# A minibinder against enoyl-CoA hydratase

Target, enoyl-CoA hydratase: MLSVELNDLEHFCGTTIGHSPWKTVTQEMIQAFADATGDHQWIHLDVERATRETPWKSPVAHGFLTASLIPLLNQEVIDVQGKGASINYGINKLRFPAAVKSGADIRSKMELLDVSRVDDQRTLATYRTTVEIRGEDKPACVAENLVMYVA

Starting binder: GKPERDKITRKFLREADKIFGDYTDKDIQKYYNQVQVLFVNLGKELTEKELKKLKKETLKELKKIAKKIDNKEIAKELKELAKKLEKALKKALQ

Backbone model:
């Protein structure tokens, strides 16, 4: 995990910050996300049918479950010091190139794209997060995450 | 001066990223984060005396890190980067 003062963060623009530990995406997580959002499509939940009838031969996580895990993964990658709070301000781009099979391991790779000072109290950092799947070339998710650091 | 050190710092952070960027072993990533901090500190506002001391300490620490890395290719590239840094800092400091 990289520990860095907010005032030094801009020096890392154009570099890889690091990678998170691997996390298993379980069927229980997929079920909980379906229940919370109401998205109960059979490709996520019907284990027997998804194994038989899909190209993945497995249930797969919702794309937005994968995206929703980004803050959890990224908190293990960087610790920005000298702030009062950090806010998930937005996402510029979001893509889901590959599906995450139930039971697969994922992790994040963080790159710092930009740091801009919004005002005396707020600094906006733009990260590219690539959610990798263990053993696969295509990422589960590619996002440009906007984090606002508030003094 | 400081603008030249900032350019050197950013250049060497990018070089370190090329050396370490796809290597995600926990121990390798720990050493990458240590190298990142060493290079950032060289760009800080310092007196000439403080900077000369930090240059020596940075080069010494880079050599120590290279000896600890269990990947021979990364260790070799980091040693080469340390030599380039020494040359660049000598020119920038006069």
């Amino acid at each position: 995990m990289l520990s860095v003062e907010l005032n030094d963060l801009e020096h890392f623009c154009g570099t890889t910050i690091g990678h998170s530990p691997w996390k298993t995406v379980t069927q229980e997580m997929i079920q909980a996300f379906a229940d919370a959002t109401g998205d109960h499509q059979w490709i996520h939940l019907d284990v027997e049918r998804a194994t038989r009838e899909t190209p993945w031969k497995s249930p797969v996580a919702h794309g937005f479950l994968t995206a929703s895990l980004i803050p959890l993964l990224n908190q293990e990658v960087i610790d920005v010091q000298g702030k009062g709070a950090s806010i998930n301000y937005g996402i510029n781009k979001l893509r889901f190139p590959a599906a995450v099979k139930s039971g697969a391991d994922i992790r994040s790779k963080m790159e710092l794209l930009d740091v801009s000072r919004v005002d005396d109290q707020r600094t906006l950092a733009t990260y590219r997060t690539t959610v990798e799947i263990r053993g696969e070339d295509k990422p589960a998710c590619v996002a440009e995450n906007l984090v606002m650091y508030v003094a | 001066g400081k603008p030249e050190r900032d350019k050197i710092t950013r250049k060497f952070l990018r070089e370190a990223d090329k050396i370490f960027g796809d290597y995600t072993d926990k121990d390798i990533q720990k050493y990458y984060n240590q190298v990142q901090v060493l290079f950032v500190n060289l760009g800080k506002e310092l007196t000439e005396k403080e900077l000369k001391k930090l240059k020596k300490e940075t080069l010494k620490e880079l050599k120590k890190i290279a000896k600890k890395i269990d990947n021979k290719e990364i260790a070799k590239e980091l040693k080469e980067l340390a030599k380039k840094l020494e040359k660049a800092l000598k020119k920038a400091l006069q």

Nothing was tested at the bench, so all structures and effects on binding are computed predictions.

## Helix 1 and the target's Thr16 loop

The first candidate put leucine in place of both Asp17 and Gly21 of the starting binder, the initial template. Asp17, on helix 1, lay against target Thr15 and Thr16 and hydrogen-bonded to Thr16's backbone and side chain. Gly21, in the following loop, grazed target Thr16 and His19. The candidate came out far behind in the prediction, with no reliable placement on the target. Leucine's side chain cannot form hydrogen bonds, and replacing glycine may also have strained the loop.

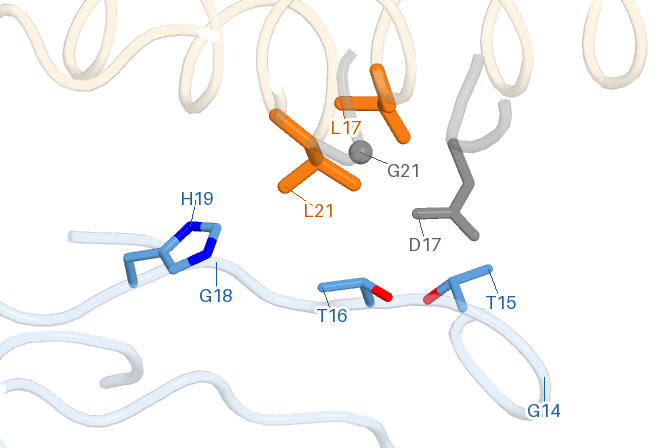
Leucine in place of binder Asp17 and Gly21 near target Thr15, Thr16 and His19, with old side chains gray, new ones orange and target residues blue. The close-ups each come from a single predicted structure, whose polar contacts are dashed; the text goes by what most predictions agree on, which may be fewer bonds.

The next candidate changed the same contacts, with phenylalanine in place of binder Asp17 and leucine again in place of Gly21. It too fell far behind and lacked a convincing pose. An aromatic ring may suit this polar edge no better, though the shared Gly21 mutation could explain both results.

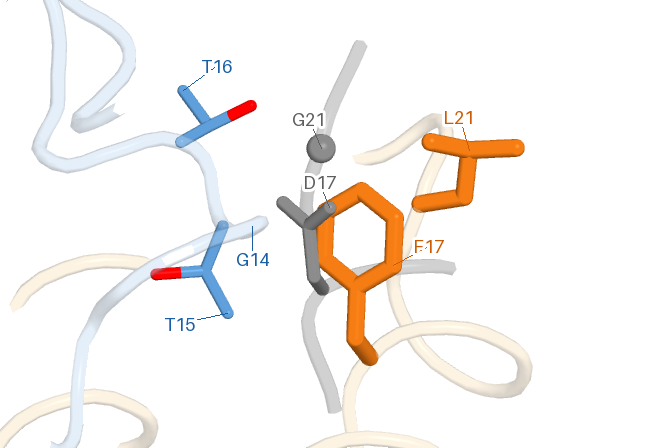
Phenylalanine and leucine in place of binder Asp17 and Gly21, overlaid on the earlier pose beside target Gly14, Thr15 and Thr16.

Proline in place of binder Leu13, which rested on target His11, came with isoleucine in place of Val35, a helix 2 residue without steady target contact. The prediction put this pair far behind the template, and its docking was uncertain. Proline lacks the backbone NH that a helix needs, so it probably distorted helix 1.

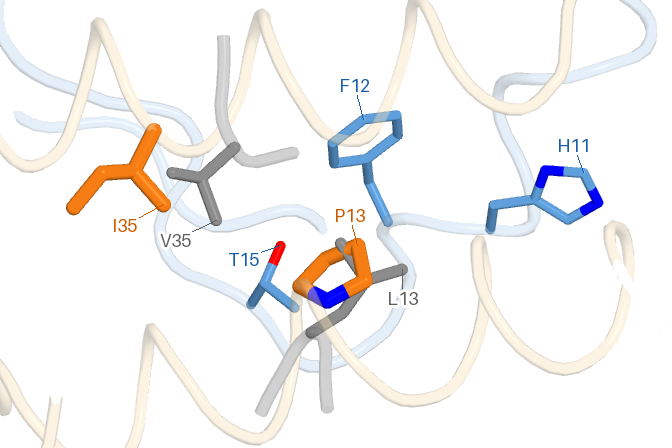
Proline and isoleucine in place of binder Leu13 and Val35, with target His11, Phe12 and Thr15.

## The target's N-terminus and nearby helix

On binder helix 2, serine went in place of Asn33, which lay against target Leu2. On helix 4, leucine went in place of Glu77, which had no lasting target contact. This candidate came out ahead, and both mutations entered the template. Ser33 only brushed target Met1 and Leu2, and Leu77 stayed off the interface. Elsewhere, binder Arg10 gained packing and a hydrogen bond with target His11, and binder Gln36 gained a hydrogen bond to the backbone of target Ile17. The smaller serine may have let the helices settle, but neither mutation was tried alone.

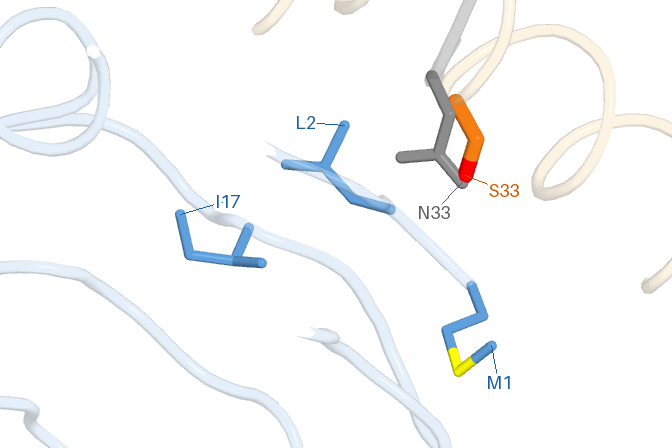
Serine in place of binder Asn33, with target Met1, Leu2 and Ile17.

Lysine in place of binder Thr9, which touched target His11, was paired with asparagine in place of binder Val40, which sat against target Asp8 and Phe12. The result was far behind in the prediction, without a dependable pose. A polar amide probably covered Phe12 less well than valine, and lysine may have crowded His11.

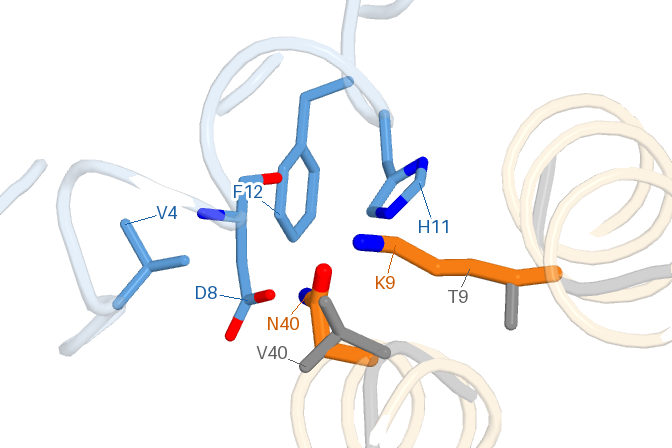
Asparagine and lysine in place of binder Val40 and Thr9, overlaid on the earlier pose near target Asp8, His11 and Phe12.

Another candidate had valine in place of binder Arg10 and serine in place of Tyr32. The arginine formed a salt bridge with target Glu10 and both packed and hydrogen-bonded with target His11, while the tyrosine bonded to the backbone of target Thr16. This version came out far behind and could not be placed reliably. Both replacements were probably too short to reach those partners.

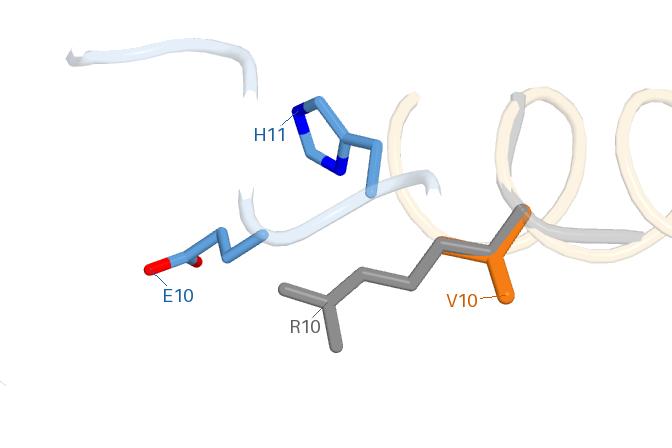
Valine in place of binder Arg10, overlaid on the earlier pose beside target Glu10 and His11.

## Helix 2 and the loop leading into it

Glutamine in place of binder Lys26 changed a site early in helix 2 that had no steady target contact. The candidate came out ahead in the prediction and became the template. Gln26 made only glancing contact with target Pro21, which hardly explains the gain, although removing a positive charge may have helped.

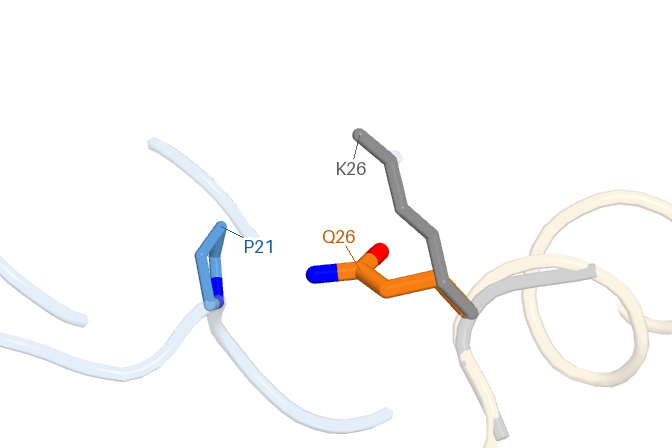
Glutamine in place of binder Lys26, beside target Pro21.

Next came tyrosine in place of binder Gly21 and phenylalanine in place of Ser33. The glycine had skimmed target Thr16, His19 and Lys109, and the serine target Met1 and Leu2. The pair landed far behind the template, with no trustworthy pose. Large rings at these small positions may have held the surfaces apart.

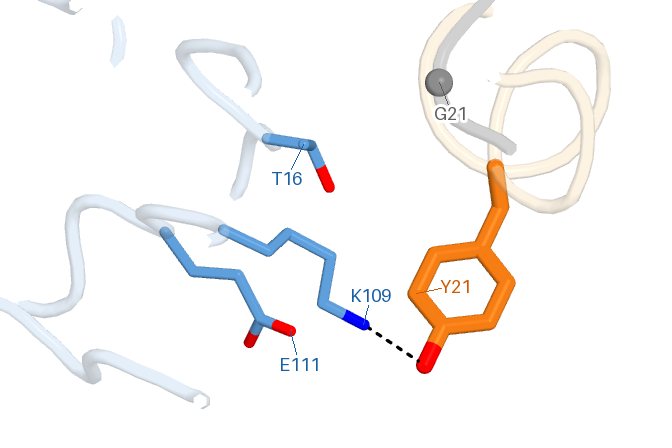
Tyrosine in place of binder Gly21, with target Thr16, Lys109 and Glu111.

Phenylalanine was tried alone in place of binder Gln36, which lay against target Leu2 and Phe12 and hydrogen-bonded to the backbone of target Thr16 and Ile17. The prediction left it far behind, and no clear docking emerged. Despite the hydrophobic neighbours, a rigid ring was probably too bulky here, and it offered the backbone no polar partner.

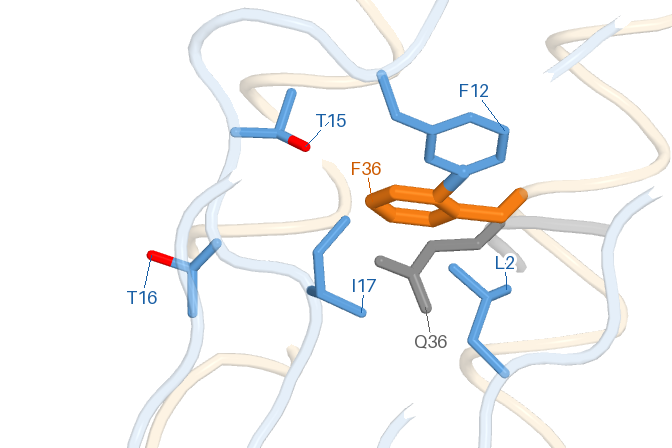
Phenylalanine in place of binder Gln36, among target Leu2, Phe12, Thr16 and Ile17.

## Polar contacts from target His11 to Pro21

Leucine in place of binder Arg14 was combined with glutamine in place of Tyr32. The old residues hydrogen-bonded to the target backbone at Cys13 and Thr16, respectively. This candidate came out far behind. Leu14 merely grazed target Gly14 and Thr15, Gln32 grazed target Thr16 and Ile17, and binder Asp17 lost its packing on Thr16. New hydrogen bonds joined binder Arg10 to the backbone of target His11 and Cys13, and binder Thr24's backbone to target Arg107, but apparently did not compensate.

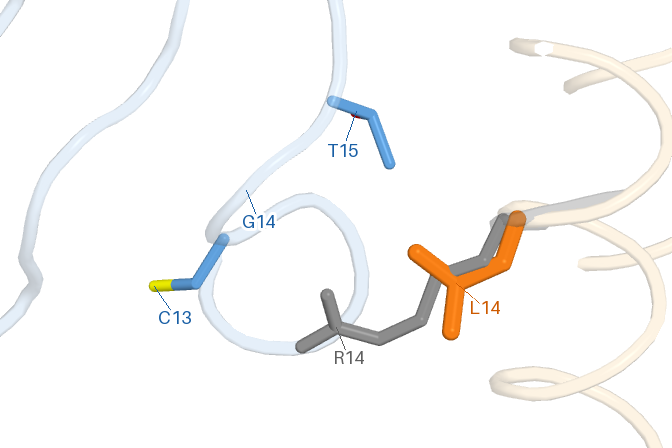
Leucine in place of binder Arg14, near target Cys13, Gly14 and Thr15.

Lysine then went in place of binder Arg10, which leaned on target His11, and arginine in place of binder Gln26, which brushed target Pro21. Together they fell far behind in the prediction. Both new residues kept those contacts, although binder Asp6 stopped packing against His11. That small change hardly accounts for the drop. Restored positive charge at position 26 may have contributed, as might the loss of Arg10's broad guanidinium group.

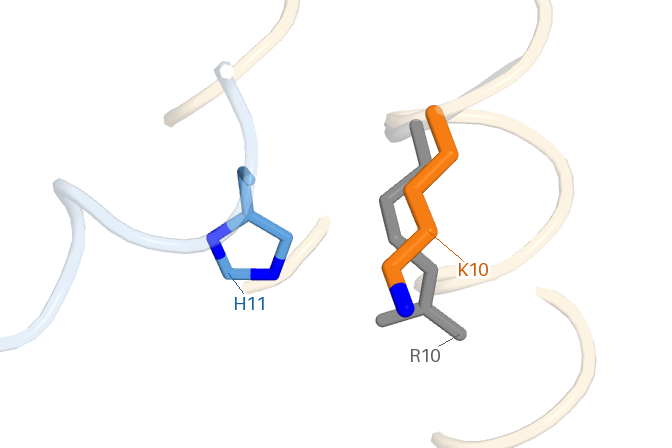
Lysine in place of binder Arg10, beside target His11.

Glutamine in place of binder Asp6, which rested on target His11, accompanied tyrosine in place of binder Gln29, which lay against target His19 and hydrogen-bonded to its backbone. The template stayed far ahead of this candidate, whose placement was uncertain. Tyrosine probably could not reproduce the amide's backbone bond, though the Asp6 mutation may share responsibility.

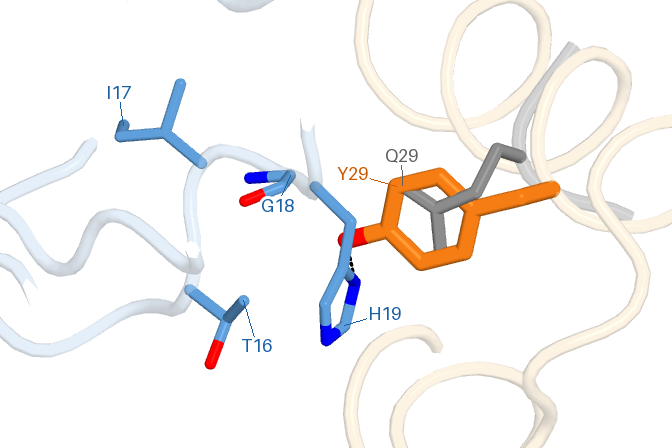
Tyrosine in place of binder Gln29, along target Thr16 to His19.

## The centre, around target Phe12 and Thr15

Serine in place of binder Asp17 was paired with alanine in place of Gln36. The aspartate packed against target Thr15 and Thr16 and hydrogen-bonded to the latter. The glutamine touched target Leu2 and Phe12 and bonded to the target backbone at Thr16 and Ile17. This candidate came out far ahead in the prediction and became the template.

Ser17 kept the Thr15 contact and the bond to Thr16's backbone, while Ala36 retained only Phe12. Binder Gln26 and Ser33 settled against target Pro21 and Leu2, respectively, and binder Tyr32 lost its bond to Thr16. Smaller side chains may have allowed a closer fit that outweighed the lost hydrogen bonds, but the credit belongs to the pair.

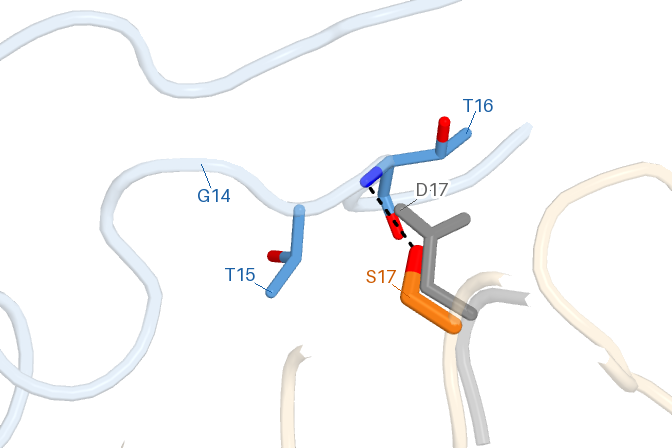
Serine in place of binder Asp17, with target Gly14, Thr15 and Thr16.

Tyrosine in place of binder Gly21 returned, now with methionine in place of Val37. The glycine lightly touched target Thr16 and His19, and the valine target Leu2, Ser3 and Phe12. The candidate came out behind. Tyr21 packed against target Thr16 and Met37 against target Leu2, Val4 and Phe12, but binder Asp22 lost its salt bridge to target Lys109. The added packing may have come at the cost of the loop's preferred shape.

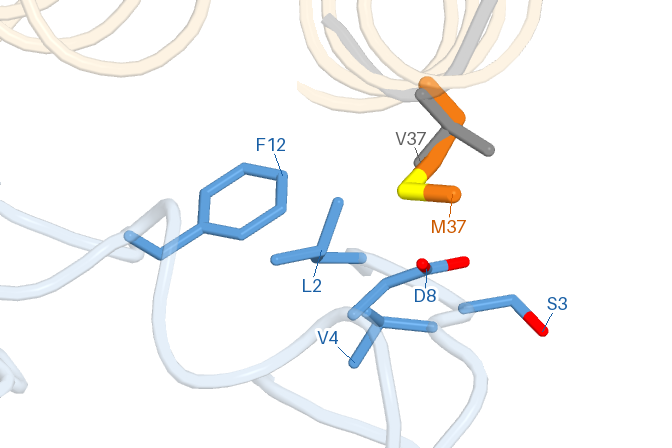
Methionine in place of binder Val37, near target Leu2, Val4 and Phe12.

Tyrosine in place of binder Leu13, which nestled against target His11 and Phe12, came with tryptophan in place of binder Lys30, which skimmed target Met1. The prediction put the pair far behind, without a reliable pose. Tyrosine may have overfilled leucine's space, though tryptophan's effect was not separated.

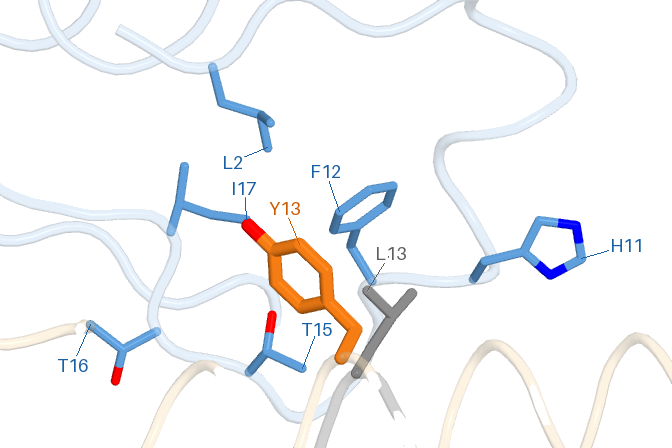
Tyrosine in place of binder Leu13, near target His11, Phe12 and Thr15.

## The interface as a whole

The best design had serine in place of Asp17 and Asn33, glutamine in place of Lys26, alanine in place of Gln36 and leucine in place of Glu77. It came out far ahead of the starting binder, with a confidently predicted interface.

Final binder: GKPERDKITRKFLREASKIFGDYTDQDIQKYYSQVAVLFVNLGKELTEKELKKLKKETLKELKKIAKKIDNKEIAKLLKELAKKLEKALKKALQ

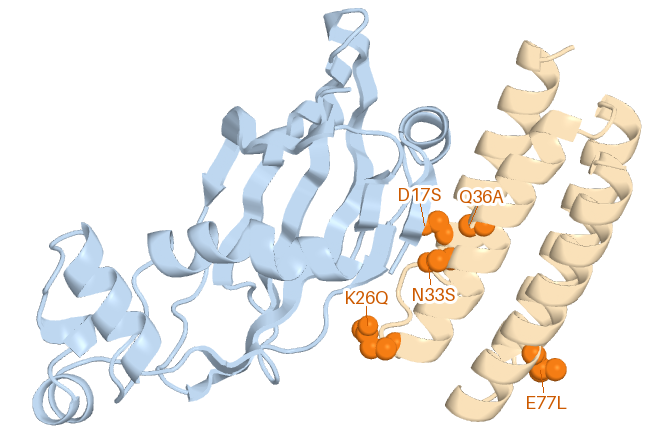
The final complex, with the target pale blue, the binder pale orange and the mutated side chains as orange spheres.

The predictions favored compact side chains at the centre: binder Leu13, Ala36 and Val40 against target Phe12, binder Ser33 against target Leu2, and a small hydrogen-bonding residue, binder Ser17, at the backbone of target Thr16. Binder Asp6, Thr9, Arg10 and Leu13 surrounded target His11.

Around this centre they favored polar partners. Binder Arg10, Asp22 and Lys44 formed salt bridges with target Glu10, Lys109 and Asp8, respectively, and binder Arg14 and Gln29 reached the target backbone at Cys13 and His19. Binder Thr24 lay against target His19 and Arg107, and the binder's neutral Gln26 against target Pro21.

The predictions disfavored an aromatic ring at binder position 36. On the weaker evidence of paired mutations, they also argued against replacing Gly21, large hydrophobic residues at 17, proline or tyrosine at 13, rings at 29 and 33, a polar residue at 40, and shortening Arg10 or Arg14. Overall, they favored a close fit with polar anchors over added bulk.